Substitutions in a minibinder against AF_1993

Target, the uncharacterized protein AF_1993 from Archaeoglobus fulgidus: NYYYEANYDKELVAYDEGVFNDRVHFTSELLGPGTYRIIAGGTGIVEDIEIIDRSGNVVAKHEDTTNLLYGSSNSFVVRVNYAPPNPGEEYEATIEIYRYVEK

Starting minibinder, 93 residues: SKVRITIKIEADSPEEAKKLLEEILKFALELARKLGIYVRYRIKIEDGTIEIEIFVEAEDPEVAREFAKKIEQLAREIADQMGVKVEITIEVE

In silico complex, binder last:
């Protein structure tokens, strides 16, 4: 992880945070081609990170990480789905998206 | 047609693994642009290994398979030149 970042600059392209008590999602703006780091956090459950193509189709669903390193030759949208740790419990949700650029 | 190429890179140094990854991605993106095909990729970095999954979608199944074959050939060739171990899996979906 740190090896990849040592040779690239990161540009923050999306950030959001909030406090919720129900299922919510974050949906990014349309992101251009490139390599991105998507970090979902907080005190709730991150259920998945979805990749959505320009036509609105979900082309990938990642349930195995909250720190995804992903790229595409086309534009795409990121959607992250959050849930409370227990029904009705208040939780924090955060999202950071960085675009990698060559140094 | 959909093809998934998984390349697991094991190198003595993280710099060698990163270099091979960058060469593979550079070639894959250039070839995808020339062939007019859509590629997506996921990179996983764990204890001394880098894994890249490349997802290819093309109308013509033969184009997708040819893309995957060329990526595999390049990855093995550069890995040999660098003395880096790779494991490559190609799956048709």
């Amino acid at each position: 992880n740190y090896y990849y970042e040592a040779n690239y600059d990161k540009e923050l392209v999306a950030y959001d945070e909030g406090v919720f008590n129900d299922r919510v999602h974050f949906t990014s703006e349309l992101l251009g081609p490139g390599t991105y780091r998507i970090i979902a956090g907080g005190t709730g459950i991150v259920e998945d990170i979805e990749i959505i193509d320009r036509s609105g189709n979900v082309v990938a669903k990642h349930e195995d990480t909250t720190n995804l390193l992903y790229g595409s030759s086309n534009s795409f949208v990121v959607r992250v789905n959050y849930a409370p740790p227990n029904p009705g419990e208040e939780y924090e949700a955060t999202i950071e998206i960085y675009r990698y650029v060559e140094k | 047609s959909k093809v998934r190429i998984t390349i697991k890179i094991e190198a003595d140094s993280p710099e060698e693994a990163k270099k091979l990854l960058e060469e593979i991605l550079k070639f894959a993106l250039e070839l995808a642009r020339k062939l007019g095909i859509y590629v997506r990729y996921r990179i996983k970095i764990e204890d001394g290994t880098i894994e890249i999954e490349i997802f290819v979608e093309a109308e013509d199944p033969e184009v997708a398979r040819e893309f995957a074959k060329k990526i595999e050939q390049l990855a093995r060739e550069i890995a040999d030149q660098m003395g880096v171990k790779v494991e490559i899996t190609i799956e048709v979906e």

The site had two main parts. Binder strand 2 paired with the target's backbone at L69, G71 and S73, and its side chains reached target T35, V59, H62, D64, L68 and Y70. Binder helix 1 lay against a tyrosine-rich patch formed by target Y3, Y4, N7 and Y8.

All structures and binding effects described here were computed, not measured. Each candidate was made from the template, meaning the best binder design up to that point.

1. In the I37Y, Y38T variant, predicted binding was stronger than in the starting design. Both positions lay in the loop before strand 2. Y38 had only packed against target N74, whereas T38 also hydrogen-bonded to it. Position 37 grazed target S73 with either side chain. The short threonine's bond to the asparagine was the likelier source of the gain, though the substitutions were not separated. This candidate became the template.

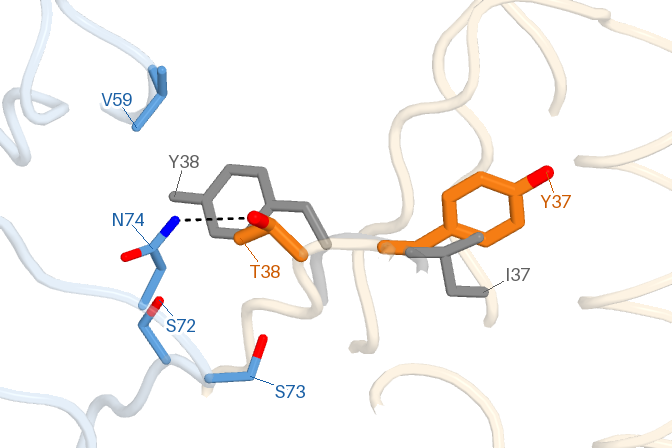
Y38T and I37Y beside target V59, S72, S73 and N74, with old side chains gray, new ones orange and target residues blue. In every panel, a dashed line is a polar contact in that particular model; a bond that most other predictions lack is treated as absent in the text.

2. L21F with Y37I produced essentially unaltered binding in the prediction. In helix 1, L21 had no stable contact in this template, and F21 reached target Y4. Binder V39 gained a hydrogen bond to target S72, but packing against target N7, S73 and N74 was lost elsewhere, perhaps cancelling the gains. The template was unchanged.

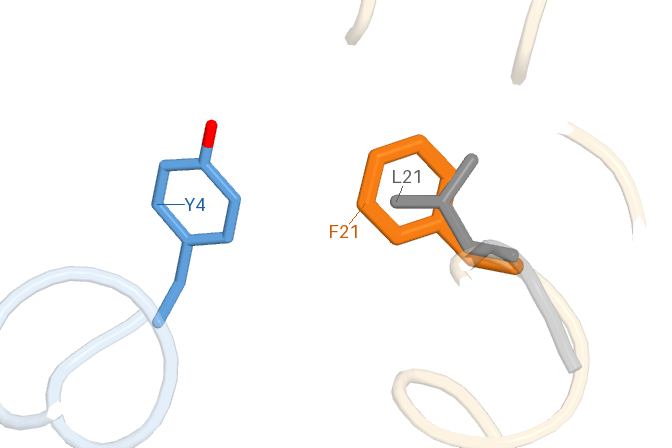
L21F beside target Y4.

3. Y37I with E57I was predicted to be slightly favorable for binding. The restored I37 brushed target S73 as the tyrosine had, and position 57, in strand 3, made no lasting contact before or after. The contacts did not explain the small gain. Both substitutions entered the template.

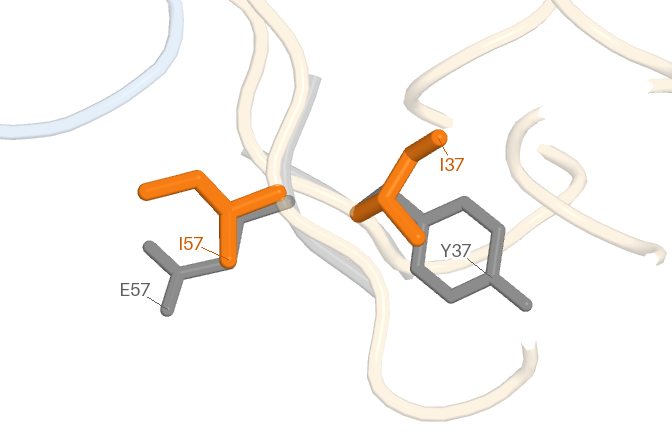
Y37I and E57I, with no target residue near enough to draw.

4. With F55R and I57E, the complex was expected to form about as readily as before. Neither strand 3 position engaged the target in either form. Elsewhere, helix 1 gained hydrogen bonds to target Y3, Y4 and N7, while the binder lost those to target Y8 and H62. Neither substitution was kept.

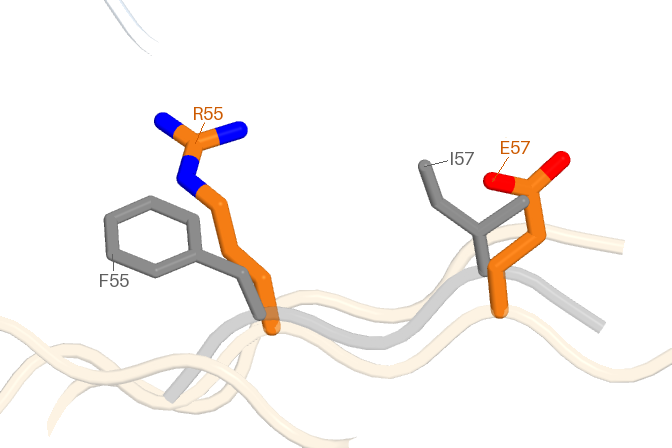
F55R and I57E, with no target residue within drawing range.

5. When A11G, A17L and I57E were introduced, the computed verdict for binding was no real change. The longer L17 in helix 1 only skimmed target Y3, which alanine had not reached, and probably buried too little surface to matter. Loop position 11 and strand position 57 stayed out of contact. The template stood.

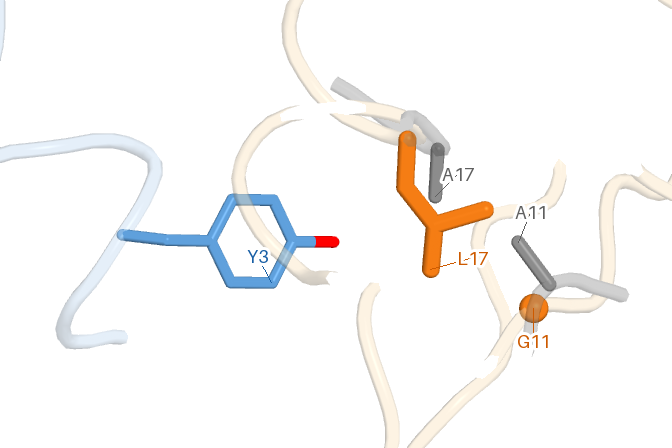
A17L and A11G, shown with target Y3.

6. In the F55W, I57E variant, modelled binding was about as strong as in the template. The larger ring of W55 just reached target H62, where F55 had made no stable contact. So marginal a touch apparently added little, and the candidate was set aside.

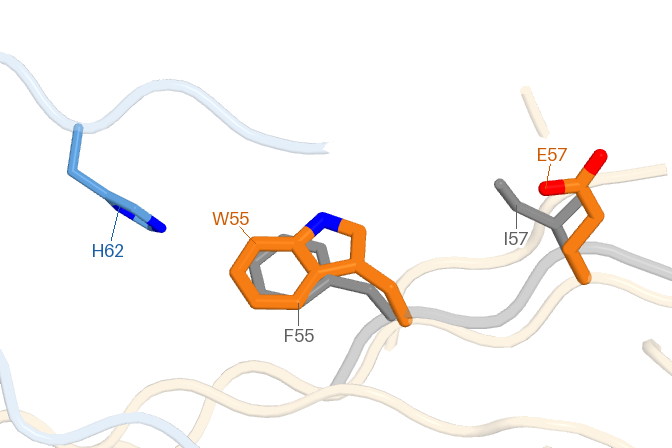
F55W and I57E, shown with target H62.

7. L29Y with I57E produced slightly tighter predicted binding. In helix 1, L29 had rested against target S73. Y29 packed against both S72 and S73 of the target and hydrogen-bonded to its backbone at G34 and S72. A hydroxyl-bearing ring plausibly suited these exposed polar groups, whereas E57 remained away from the interface. Both substitutions were carried forward.

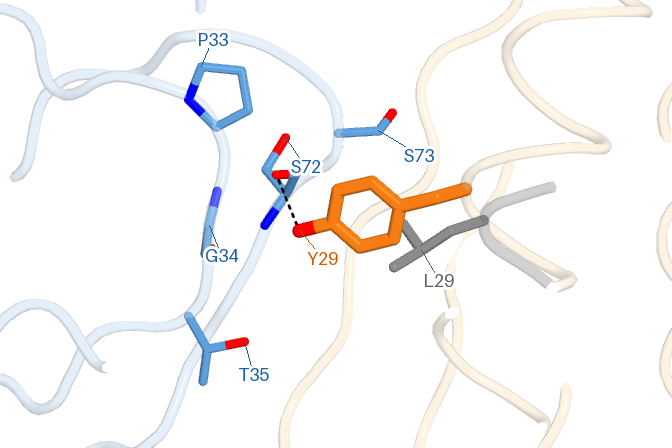
L29Y among target P33, G34, T35, S72 and S73.

8. Y29L with E53R was predicted to be unfavorable for binding. L29 kept the packing against target S73 but gave up the tyrosine's hydrogen bonds, and position 53 in strand 3 contacted nothing on the target either way. Binder P14 and I45 also lost their packing against target Y3 and Y4, respectively. Removing the tyrosine was a plausible cause, though E53R could not be excluded. The template kept Y29.

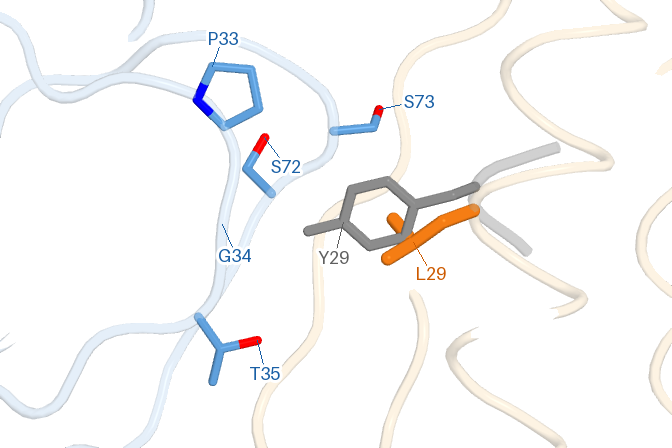
Y29L among target P33, G34, T35, S72 and S73.

9. With Y29L and T38R, the complex was expected to form far less readily. Besides the loss of the Y29 bonds, R38 lay against target N74 without threonine's hydrogen bond. Helix 1 contacts shifted too, with binder K18 leaving target N7 and Y8 and meeting target Y2. The drop exceeded that of candidate 8, suggesting that a long, charged side chain fitted poorly at 38. The candidate was dropped.

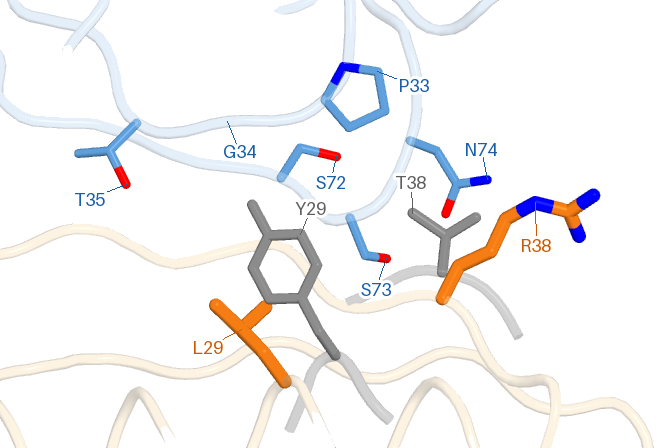
Y29L and T38R with target P33, G34, T35, S72, S73 and N74.

10. When Y29L and I45F were introduced, the computed verdict for binding was impairment. In strand 2, I45 had packed against target N1 and Y4, and F45 exchanged Y4 for target L69. Helix 1 lost packing against target Y3, N7 and Y8 and met the target's first residues instead. The bulky ring may have disturbed this end of the interface, but its effect was confounded with the loss of Y29. The template was retained.

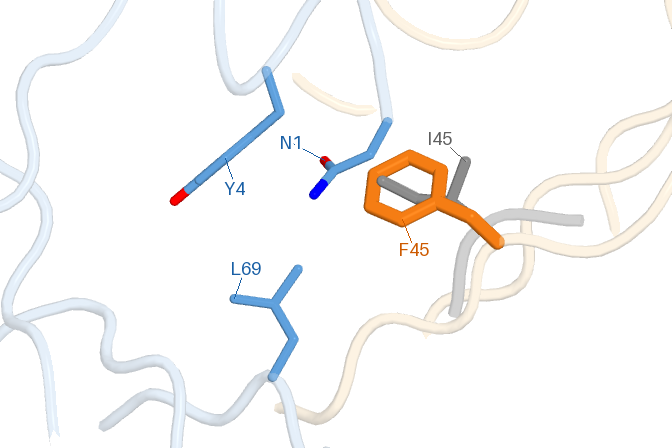
I45F beside target N1, Y4 and L69.

11. In the K18L, K19R, K26R, Y29L variant, predicted binding was slightly stronger than in the template. All four positions lay in helix 1. K18 had touched target Y3, N7 and Y8, while L18 settled against target Y4 and N7, and binder L21 lost its contact with Y4. Positions 19 and 26 made no stable contacts. The gain came despite losing the Y29 hydrogen bonds, possibly because a nonpolar residue at 18 suited the aromatic patch better than lysine. This candidate became the template.

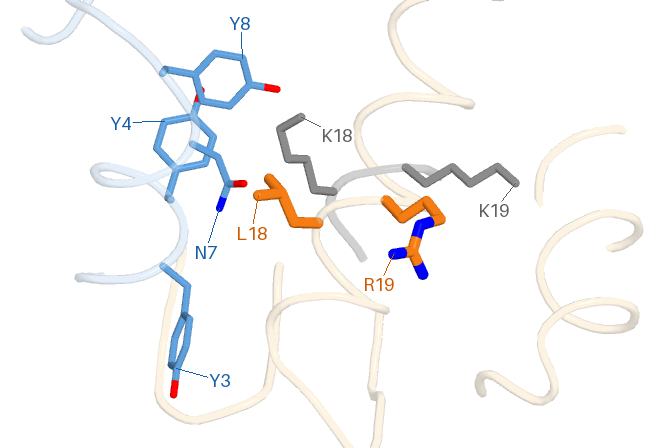
K18L and K19R with target Y3, Y4, N7 and Y8.

12. V39L, R40S and R42Y together produced far weaker predicted binding. Along strand 2, L39 preserved the backbone bonds to target S73, but the short S40 no longer reached target V59. Y42 still hydrogen-bonded to target H62 and packed more widely, yet could not replace arginine's salt bridge to target D64. Losing the arginines' reach and charge was the likely cost, although no substitution was isolated. None was kept.

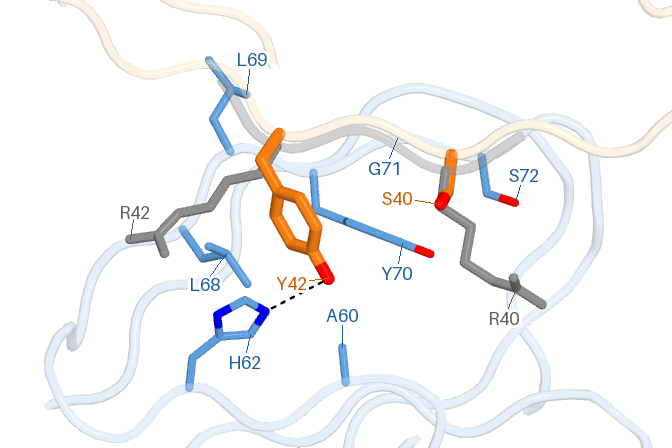
R42Y and R40S with target A60, H62, L68, L69, Y70, G71 and S72.

13. The combination of L18F, T38F, V39I and I50F was predicted to be slightly favorable for binding. F18 added target Y3 to leucine's contacts, and F50 in strand 3 reached the same tyrosine, which I50 had not. F38 traded the hydrogen bond to target N74 for packing against target S73 and N74. I39 kept the strand pairing and added a backbone bond to target S72. Ring packing against the tyrosine patch may have helped, but the credit could not be divided. All four entered the template.

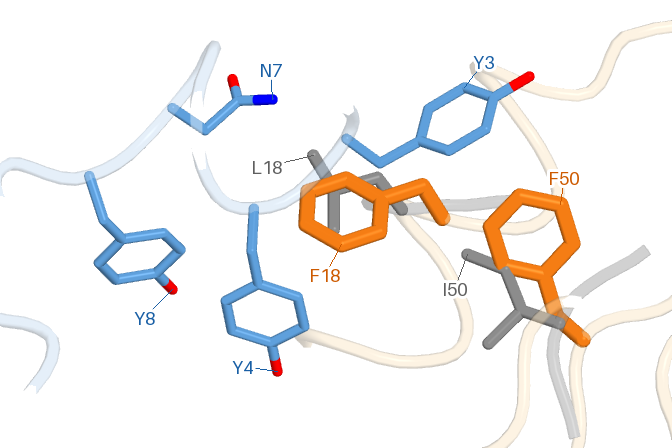
L18F and I50F with target Y3, Y4, N7 and Y8.

14. With T6V and F55W, the complex was expected to form about as readily as with the template. Position 6 in strand 1 stayed clear of the target, and W55 made only glancing contact with target H62 and Y70, much as in candidate 6. A new salt bridge from binder K44 to target D64 came with lost packing at binder F38 and R42. The template was left as it was.

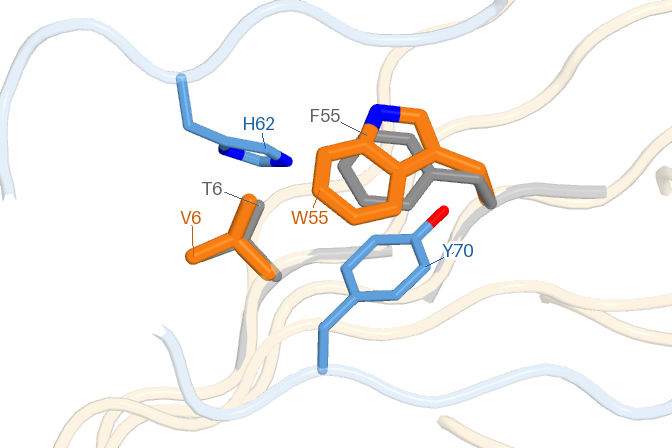
F55W and T6V, shown with target H62 and Y70.

15. When L25W, I39T and Y41I were introduced, the computed verdict for binding was severe impairment. The binder could not be placed reliably, so its new contacts were unknown. In the template, Y41 had hydrogen-bonded to target G34 and T35 and packed against target T35, G71 and S72, while I39 paired with target S73. Isoleucine at 41 lacked both ring and hydroxyl, and tryptophan may have crowded the spot where L25 of helix 1 grazed target Y4 and T35. Any of the three substitutions could have contributed, and all were discarded.

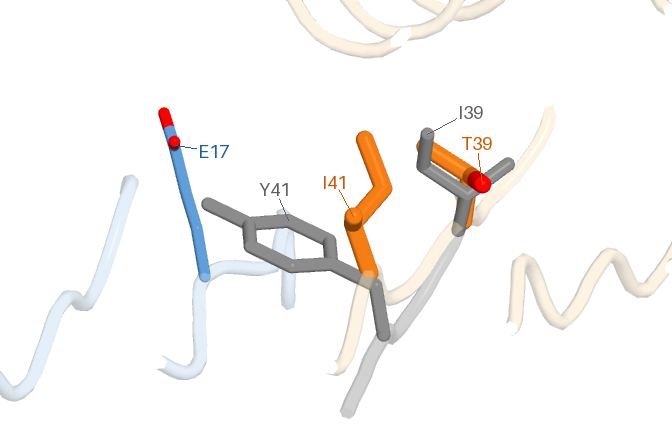
Y41I and I39T with target E17, the previous binder overlaid on the new pose.

Candidate 13 was the best design overall, with a confidently modelled interface and far better predicted binding than the start. Its net substitutions were K18F, K19R, K26R, Y38F, V39I and I50F.

Final sequence: SKVRITIKIEADSPEEAFRLLEEILRFALELARKLGIFIRYRIKIEDGTFEIEIFVEAEDPEVAREFAKKIEQLAREIADQMGVKVEITIEVE

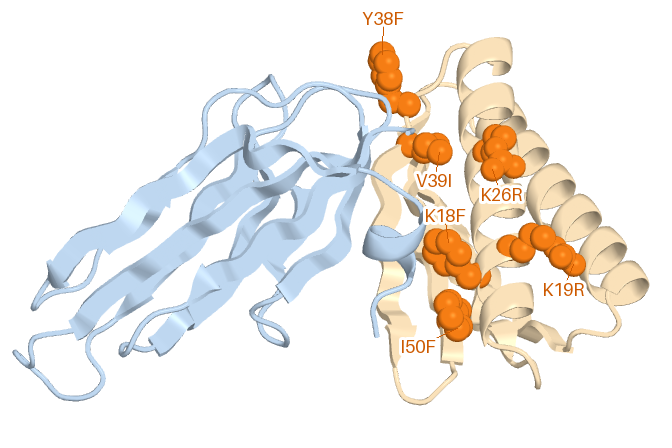
The whole final complex, with the target pale blue, the binder pale orange and side chains that differ from the start as orange spheres.

For this target, the predictions favored a binder strand whose positions 39, 41 and 43 paired with the backbone of target S73, G71 and L69. The better designs carried valine or isoleucine at 39, tyrosine at 41 to bond with target T35, and arginines at 40 and 42 to reach target V59 and D64. Against the target's tyrosine patch, they leaned toward nonpolar side chains, with phenylalanines at binder 18 and 50 and isoleucine retained at 45. Threonine or phenylalanine served at 38, and tyrosine at 29 appeared useful but dispensable.

The predictions disfavored designs that replaced both strand arginines, placed arginine at 38 or phenylalanine at 45, or altered 25, 39 and 41 together, although each warning rested on combined substitutions. Changes at peripheral binder positions such as 6, 11, 17 and 55 brought no evident benefit.